The starting design was a 120-residue nanobody that sat against a mostly helical patch of an acyl carrier protein from Clostridia. All structures and effects on binding described here came from computed models of the complex, not from measurement.

Target sequence: MVGIKGVIQLPESIFAKIKPVLEEQFIFEGELTLKTRFLEDLGADSLDIVQLLSDLEDMFDIKMPPEDLVNIQTVGDIVDYIARHTSPAQ

Starting nanobody: QVQLQESGGGLVQAGGSLRLSCAASGSFIIIIVMGWYRQAPGKQRELVAAINDGGGLRYANSVKGRFTISRDNAANTVYLQMNSLKPEDTAVYYCNVWALLPSGRLSDYWGQGTQVTVSS

With each chain numbered sequentially, binder Val33 in CDR1 lay against target Ser46 and Val50. In CDR2, Asn52 hydrogen-bonded to target Ser46, Arg58 formed a salt bridge with target Asp48, and both touched target Leu47. In CDR3, Trp98 met a hydrophobic patch, while Leu106, Ser107 and Asp108 gathered around target Pro66 and Glu67. From the framework, Leu47 contacted target Val50 and Gln51, Gln44 met target Asp58, and Arg45 lay near the like charge of target Lys63. This was the initial working design.

The first design combined Trp98Leu and Asp108Glu. The tryptophan had covered target Ile49, Val50, Leu53 and Pro66, and the aspartate had rested on target Pro66 near Glu67. Predicted binding was greatly reduced, and the nanobody could not be placed reliably. Leucine was probably too small to span the patch, though either replacement could have contributed.

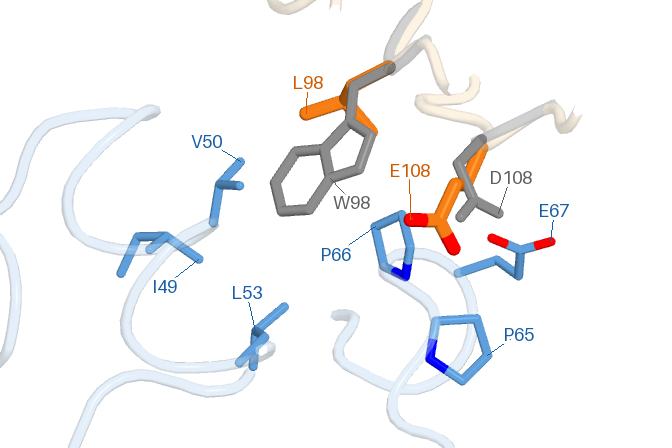
Trp98Leu and Asp108Glu are overlaid on the earlier pose near target Val50, Pro66 and Glu67, with old side chains gray, new ones orange and target residues blue. In every panel, a dashed line is a polar contact in that particular model; the description keeps to bonds found in a majority of the models.

Leu106Arg and Ser107Trp replaced a contact with target Pro66 and a hydrogen bond to target Glu67, respectively. This design was expected to be a weaker binder. No dependable pose emerged, but arginine may have suited the nonpolar proline poorly, and tryptophan lacked serine's compact hydroxyl.

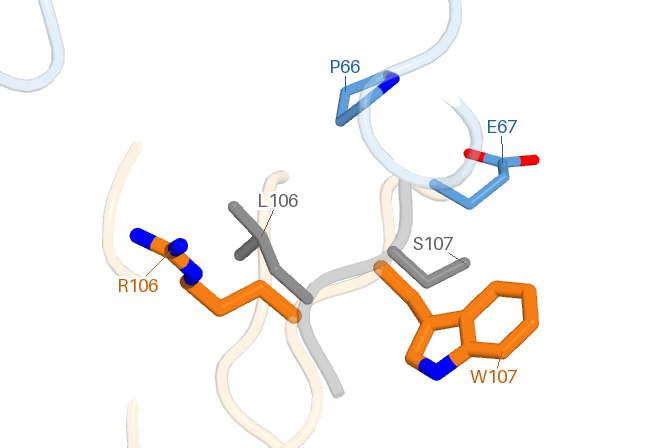
Leu106Arg and Ser107Trp appear beside target Pro66 and Glu67.

Val33Ala shortened the side chain on target Ser46 and Val50, while Arg58Tyr changed the one on target Leu47 and Asp48. The pair was predicted to weaken binding sharply and left the pose uncertain. Losing both nonpolar surface and a salt bridge was a plausible cause.

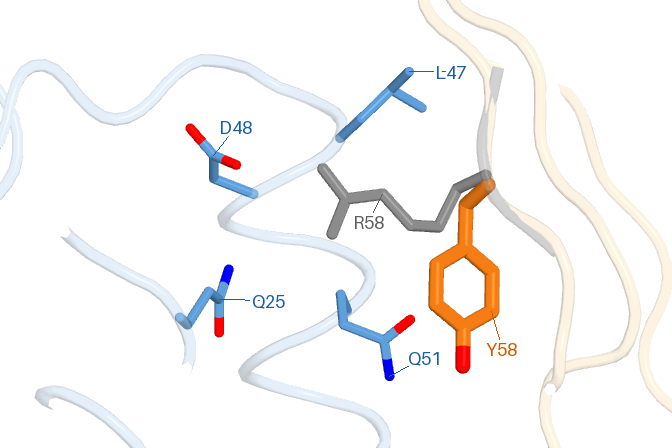
Arg58Tyr is superimposed on the earlier pose near target Leu47 and Asp48.

Trp98Leu, over the target's hydrophobic patch, was next paired with Asp108Arg, which reversed a charge near target Glu67. Predicted binding fell steeply, with no trustworthy placement. Any relief of charge repulsion apparently failed to offset the missing indole ring.

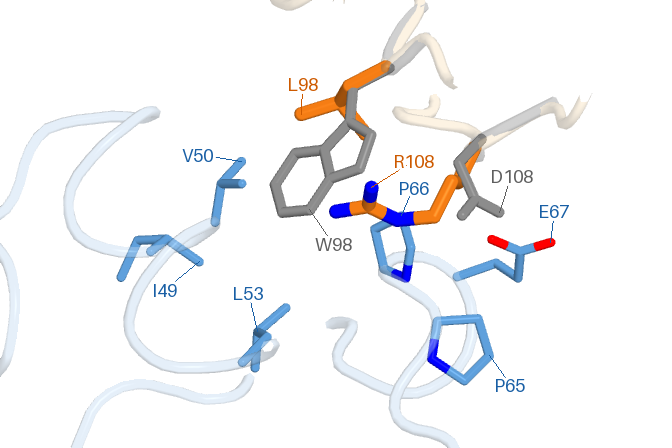
Trp98Leu and Asp108Arg are laid onto the earlier pose by target Val50, Pro66 and Glu67.

Another design joined Trp98Leu, at the same patch, to Gly54Ala, at a CDR2 position without a consistent target contact. It was expected to be a much weaker binder. Its pose was unresolved, but since binder Asp108 was intact, suspicion fell more heavily on the tryptophan replacement.

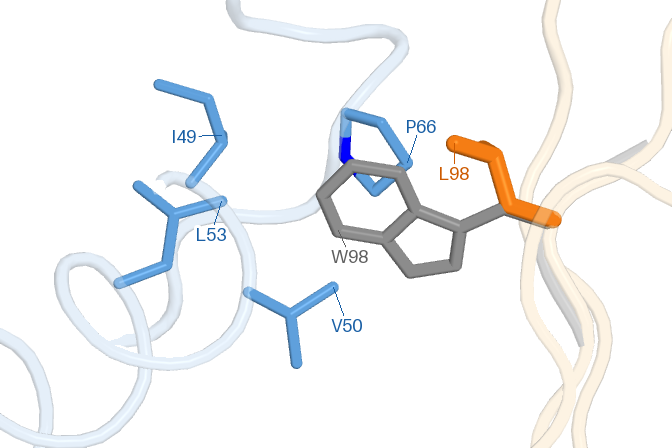
Trp98Leu is overlaid on the earlier pose among target Ile49, Val50, Leu53 and Pro66.

Val33Ile enlarged the residue against target Ser46 and Val50, and Arg58Asn replaced the partner of target Asp48. Predicted binding was much reduced, and no clear arrangement emerged. Short, neutral asparagine could not supply a salt bridge, and isoleucine may have added crowding.

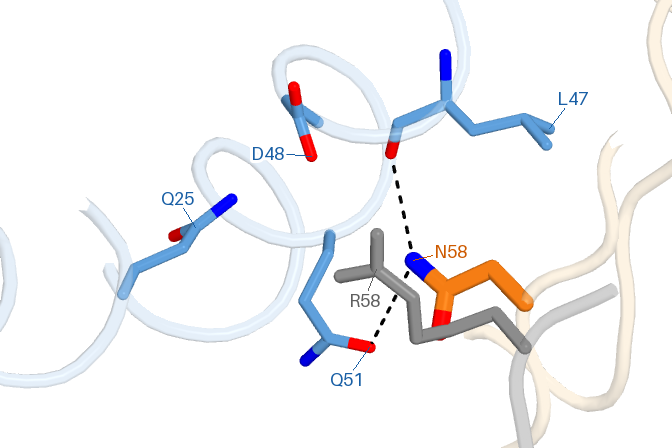
Arg58Asn is shown with target Leu47, Asp48 and Gln51.

Ala50Arg and Leu57Phe changed two CDR2 residues that had only grazed target Leu47. Together they were predicted to weaken binding severely. Without a reliable pose the cause was unclear, although arginine may not have fitted the space around alanine.

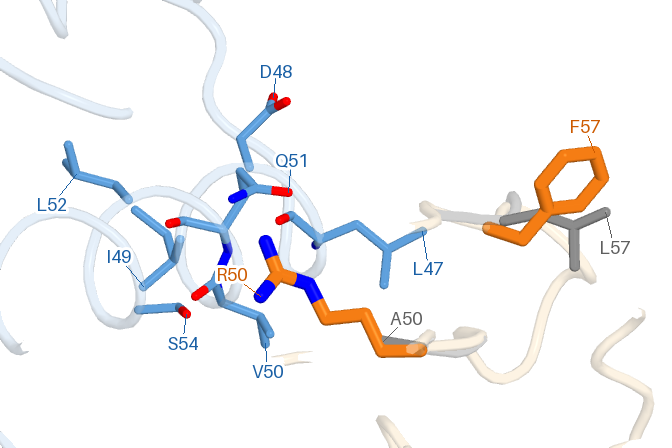
Ala50Arg and Leu57Phe are set onto the earlier pose near target Leu47, Val50 and Gln51.

Gly56Asn added a side chain where glycine had brushed target Leu47, while Trp98Leu again altered the residue on the hydrophobic patch. A far weaker binder was expected. The model gave no firm placement, consistent with the other designs lacking this tryptophan.

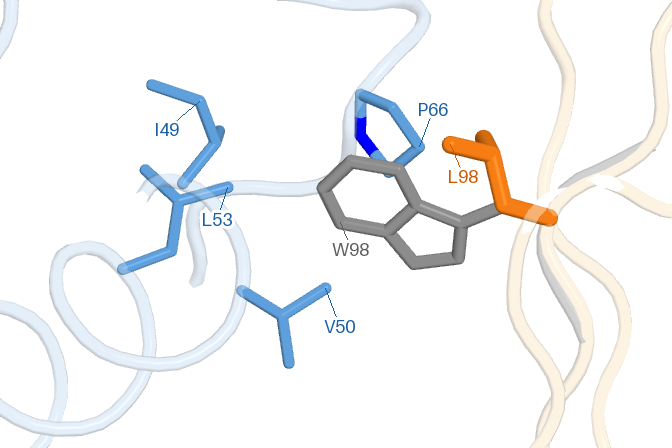
Trp98Leu is superimposed on the earlier pose beside target Ile49, Val50, Leu53 and Pro66.

Trp98Phe put a different aromatic ring at that patch, and Ser107Asn changed the hydrogen-bond partner of target Glu67. Predicted binding dropped greatly, and the pose was uncertain. Aromatic character alone may have been insufficient, though the asparagine's effect could not be separated.

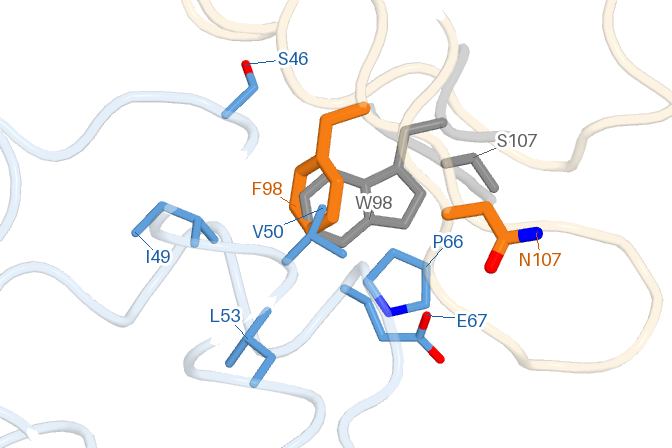
Trp98Phe and Ser107Asn appear with target Val50, Pro66 and Glu67.

Gly56Gln and Arg58Ser replaced the glycine beside target Leu47 and the arginine paired with target Asp48. The design was expected to bind much more weakly and had no convincing pose. Both new residues were neutral, which probably left that aspartate without a countercharge.

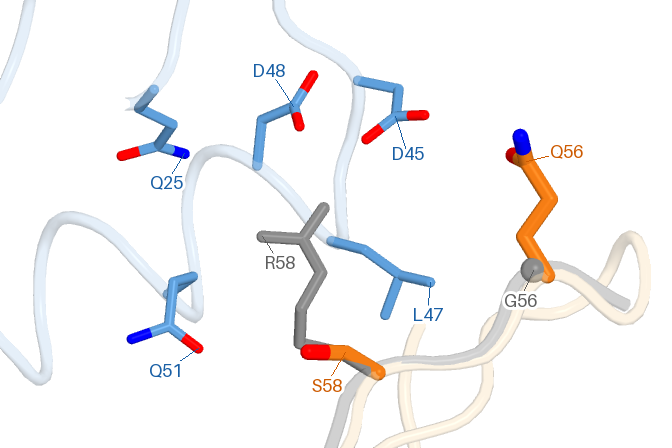
Gly56Gln and Arg58Ser are drawn near target Asp45, Leu47 and Asp48.

Gly56Leu, at the edge of target Leu47, came with Asp108Glu, which lengthened the acid on target Pro66. These replacements were predicted to weaken binding substantially. No reliable contacts were available to explain why, although glutamate would have kept a negative charge in the loop facing target Glu67.

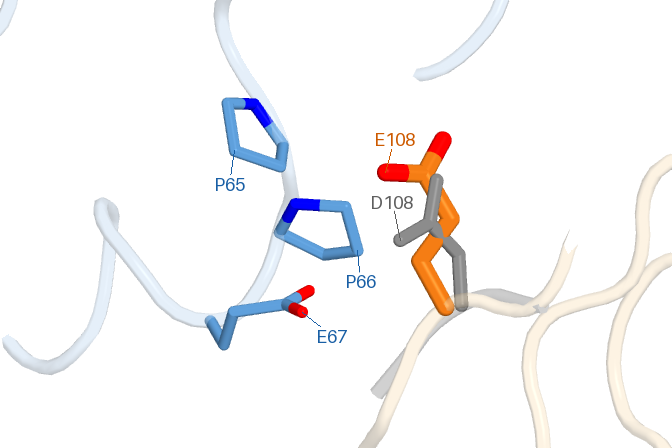
Asp108Glu is overlaid on the earlier pose by target Pro65, Pro66 and Glu67.

Arg105Ile changed a CDR3 residue without a consistent target contact, and Leu106Ile reshaped its neighbour on target Pro66. Predicted binding was improved, and this became the working design. Binder Ile106 kept the proline contact and gained a backbone-to-backbone hydrogen bond with target Glu67, which binder Ile105 only skimmed. The beta-branched side chains may have favored a loop shape that aligned the backbones, but neither was tested alone.

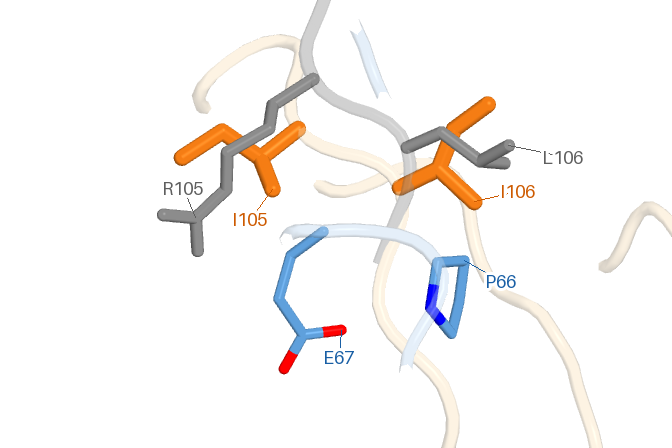
Arg105Ile and Leu106Ile are shown beside target Pro66 and Glu67.

On that background, Gly56Arg and Arg58Leu replaced the glycine grazing target Leu47 and the arginine bridging to target Asp48. The result was expected to be a stronger binder and became the working design. Binder Arg56 lay against target Asp45 and Leu47 and formed salt bridges with both Asp45 and Asp48. Binder Leu58 took over the contact with target Gln51 from framework Leu47, and binder Val33 gained one with target Leu47. Moving the charge probably served the acidic pair better, whereas earlier replacements of binder Arg58 had simply removed it.

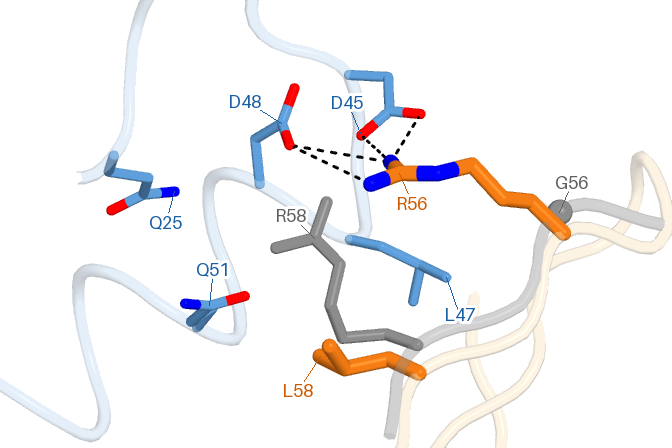
Gly56Arg and Arg58Leu appear with target Asp45, Leu47, Asp48 and Gln51.

Arg56Ser and Trp98Phe then changed the residues on the target's acidic pair and hydrophobic patch. Predicted binding was sharply reduced. Serine lost the salt bridges, and phenylalanine reached target Val50 and Pro66 but no longer Ile49 or Leu53. Binder Ile106 also lost its backbone bond. These losses likely outweighed a regained contact between binder Val33 and target Ser46.

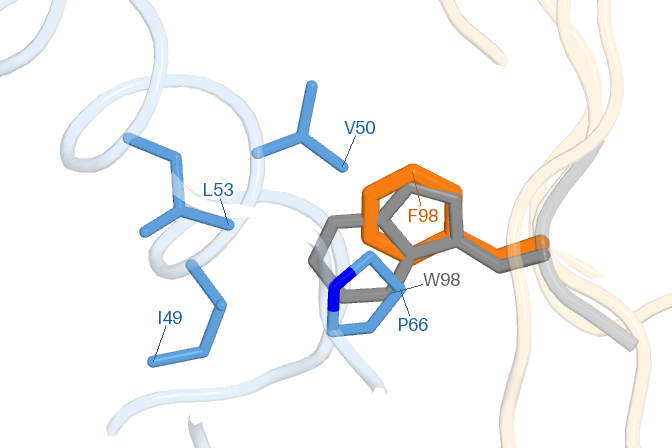
Trp98Phe is drawn among target Ile49, Val50, Leu53 and Pro66.

Leu58Arg restored arginine where leucine had met target Gln51, and Asp108Glu replaced a residue that now touched target Pro66 and made a backbone hydrogen bond to Glu67. The pair was predicted to weaken binding greatly. Arginine hydrogen-bonded to target Gln51 without recovering its salt bridge. Glutamate stayed on the proline, but binder positions 106 and 108 both lost their backbone bonds to target Glu67, suggesting a disturbed CDR3.

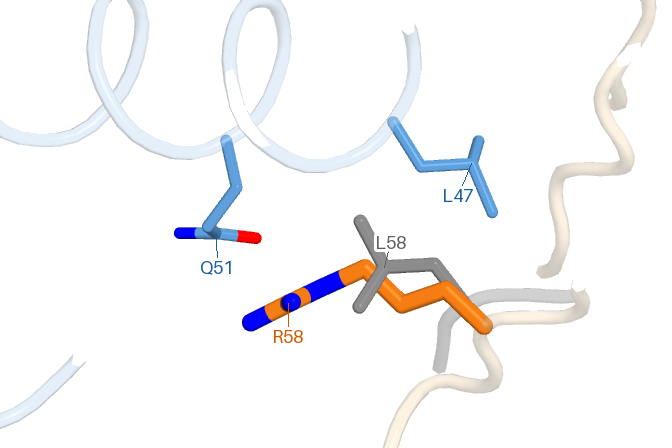
Leu58Arg is shown near target Leu47 and Gln51.

Ile32Tyr altered a CDR1 residue that had brushed target Ser46, and Ile106Asn altered the one engaging target Pro66 and Glu67. This design was expected to be a far weaker binder. Tyrosine remained peripheral, while asparagine made only glancing contacts and lacked the backbone bond. A polar side chain probably seated poorly against the proline.

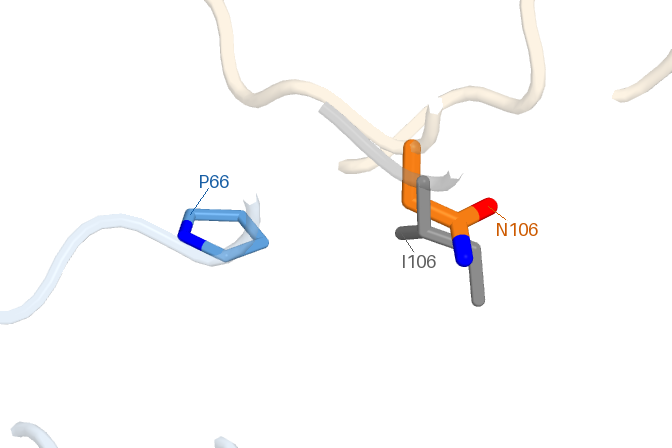
Ile106Asn appears beside target Pro66.

Trp98Leu and Asp108Arg were tried again on the updated working design, where the old residues covered the hydrophobic patch and bonded to target Glu67. Predicted binding was heavily reduced. Both new side chains rested only on target Pro66. Although binder Val33 regained target Ser46, framework Leu47 lost target Val50 and binder Ile106 lost its backbone bond, suggesting a wider loosening of the interface.

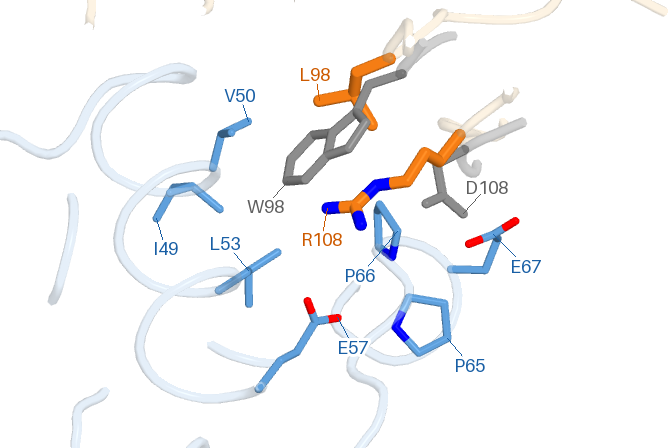
Trp98Leu and Asp108Arg are drawn with target Val50, Leu53, Pro66 and Glu67.

Ala50Leu enlarged a residue lightly touching target Leu47, alongside Trp98Phe at the hydrophobic patch. The combination was predicted to weaken binding markedly and gave no dependable pose. The smaller ring was a likely contributor, perhaps with crowding from the leucine.

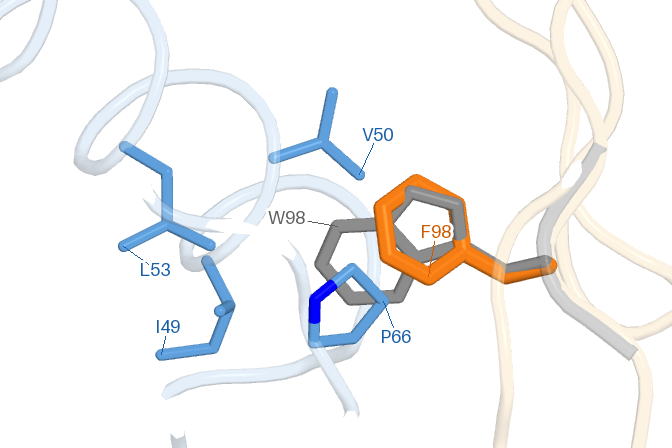
Trp98Phe is laid onto the earlier pose near target Ile49, Val50, Leu53 and Pro66.

The best design overall carried Gly56Arg, Arg58Leu, Arg105Ile and Leu106Ile. It was expected to be a much stronger binder than the starting nanobody, and its interface was modelled with moderate confidence.

Final nanobody: QVQLQESGGGLVQAGGSLRLSCAASGSFIIIIVMGWYRQAPGKQRELVAAINDGGRLLYANSVKGRFTISRDNAANTVYLQMNSLKPEDTAVYYCNVWALLPSGIISDYWGQGTQVTVSS

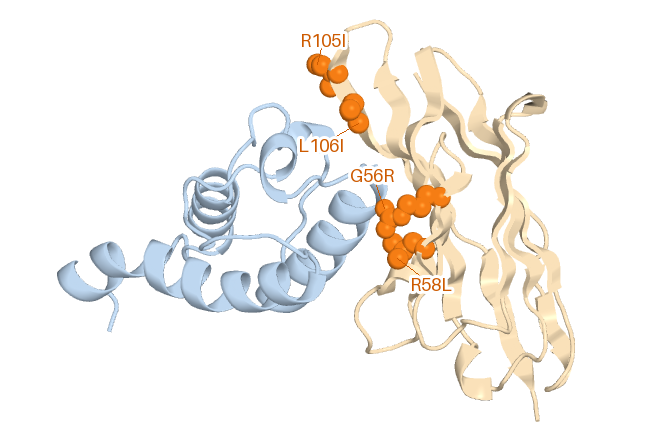
The whole final complex is shown with the target pale blue, the binder pale orange and the changed side chains as orange spheres.

The predictions favored a large aromatic residue, Trp98, spanning target Ile49, Val50, Leu53 and Pro66. They also favored a positive charge in CDR2 reaching target Asp48, best supplied by Arg56, which reached target Asp45 as well, with leucine at binder position 58. In CDR3, the preferred arrangement had isoleucines at 105 and 106, the latter on target Pro66, and backbone hydrogen bonds to target Glu67 alongside the bond from binder Ser107. Nonpolar Val33 and Leu47 and hydrogen-bonding Gln44 and Asn52 completed the binder's side of the interface.

The predictions disfavored shrinking binder Trp98, leaving CDR2 without an arginine for the acidic pair, putting polar or charged residues at binder position 106, and enlarging its Ala50, Ser107 or Asp108, even to remove an apparent charge clash. Because every design changed two residues, these preferences were inferred from pairs, and keeping Trp98 had the most repeated support.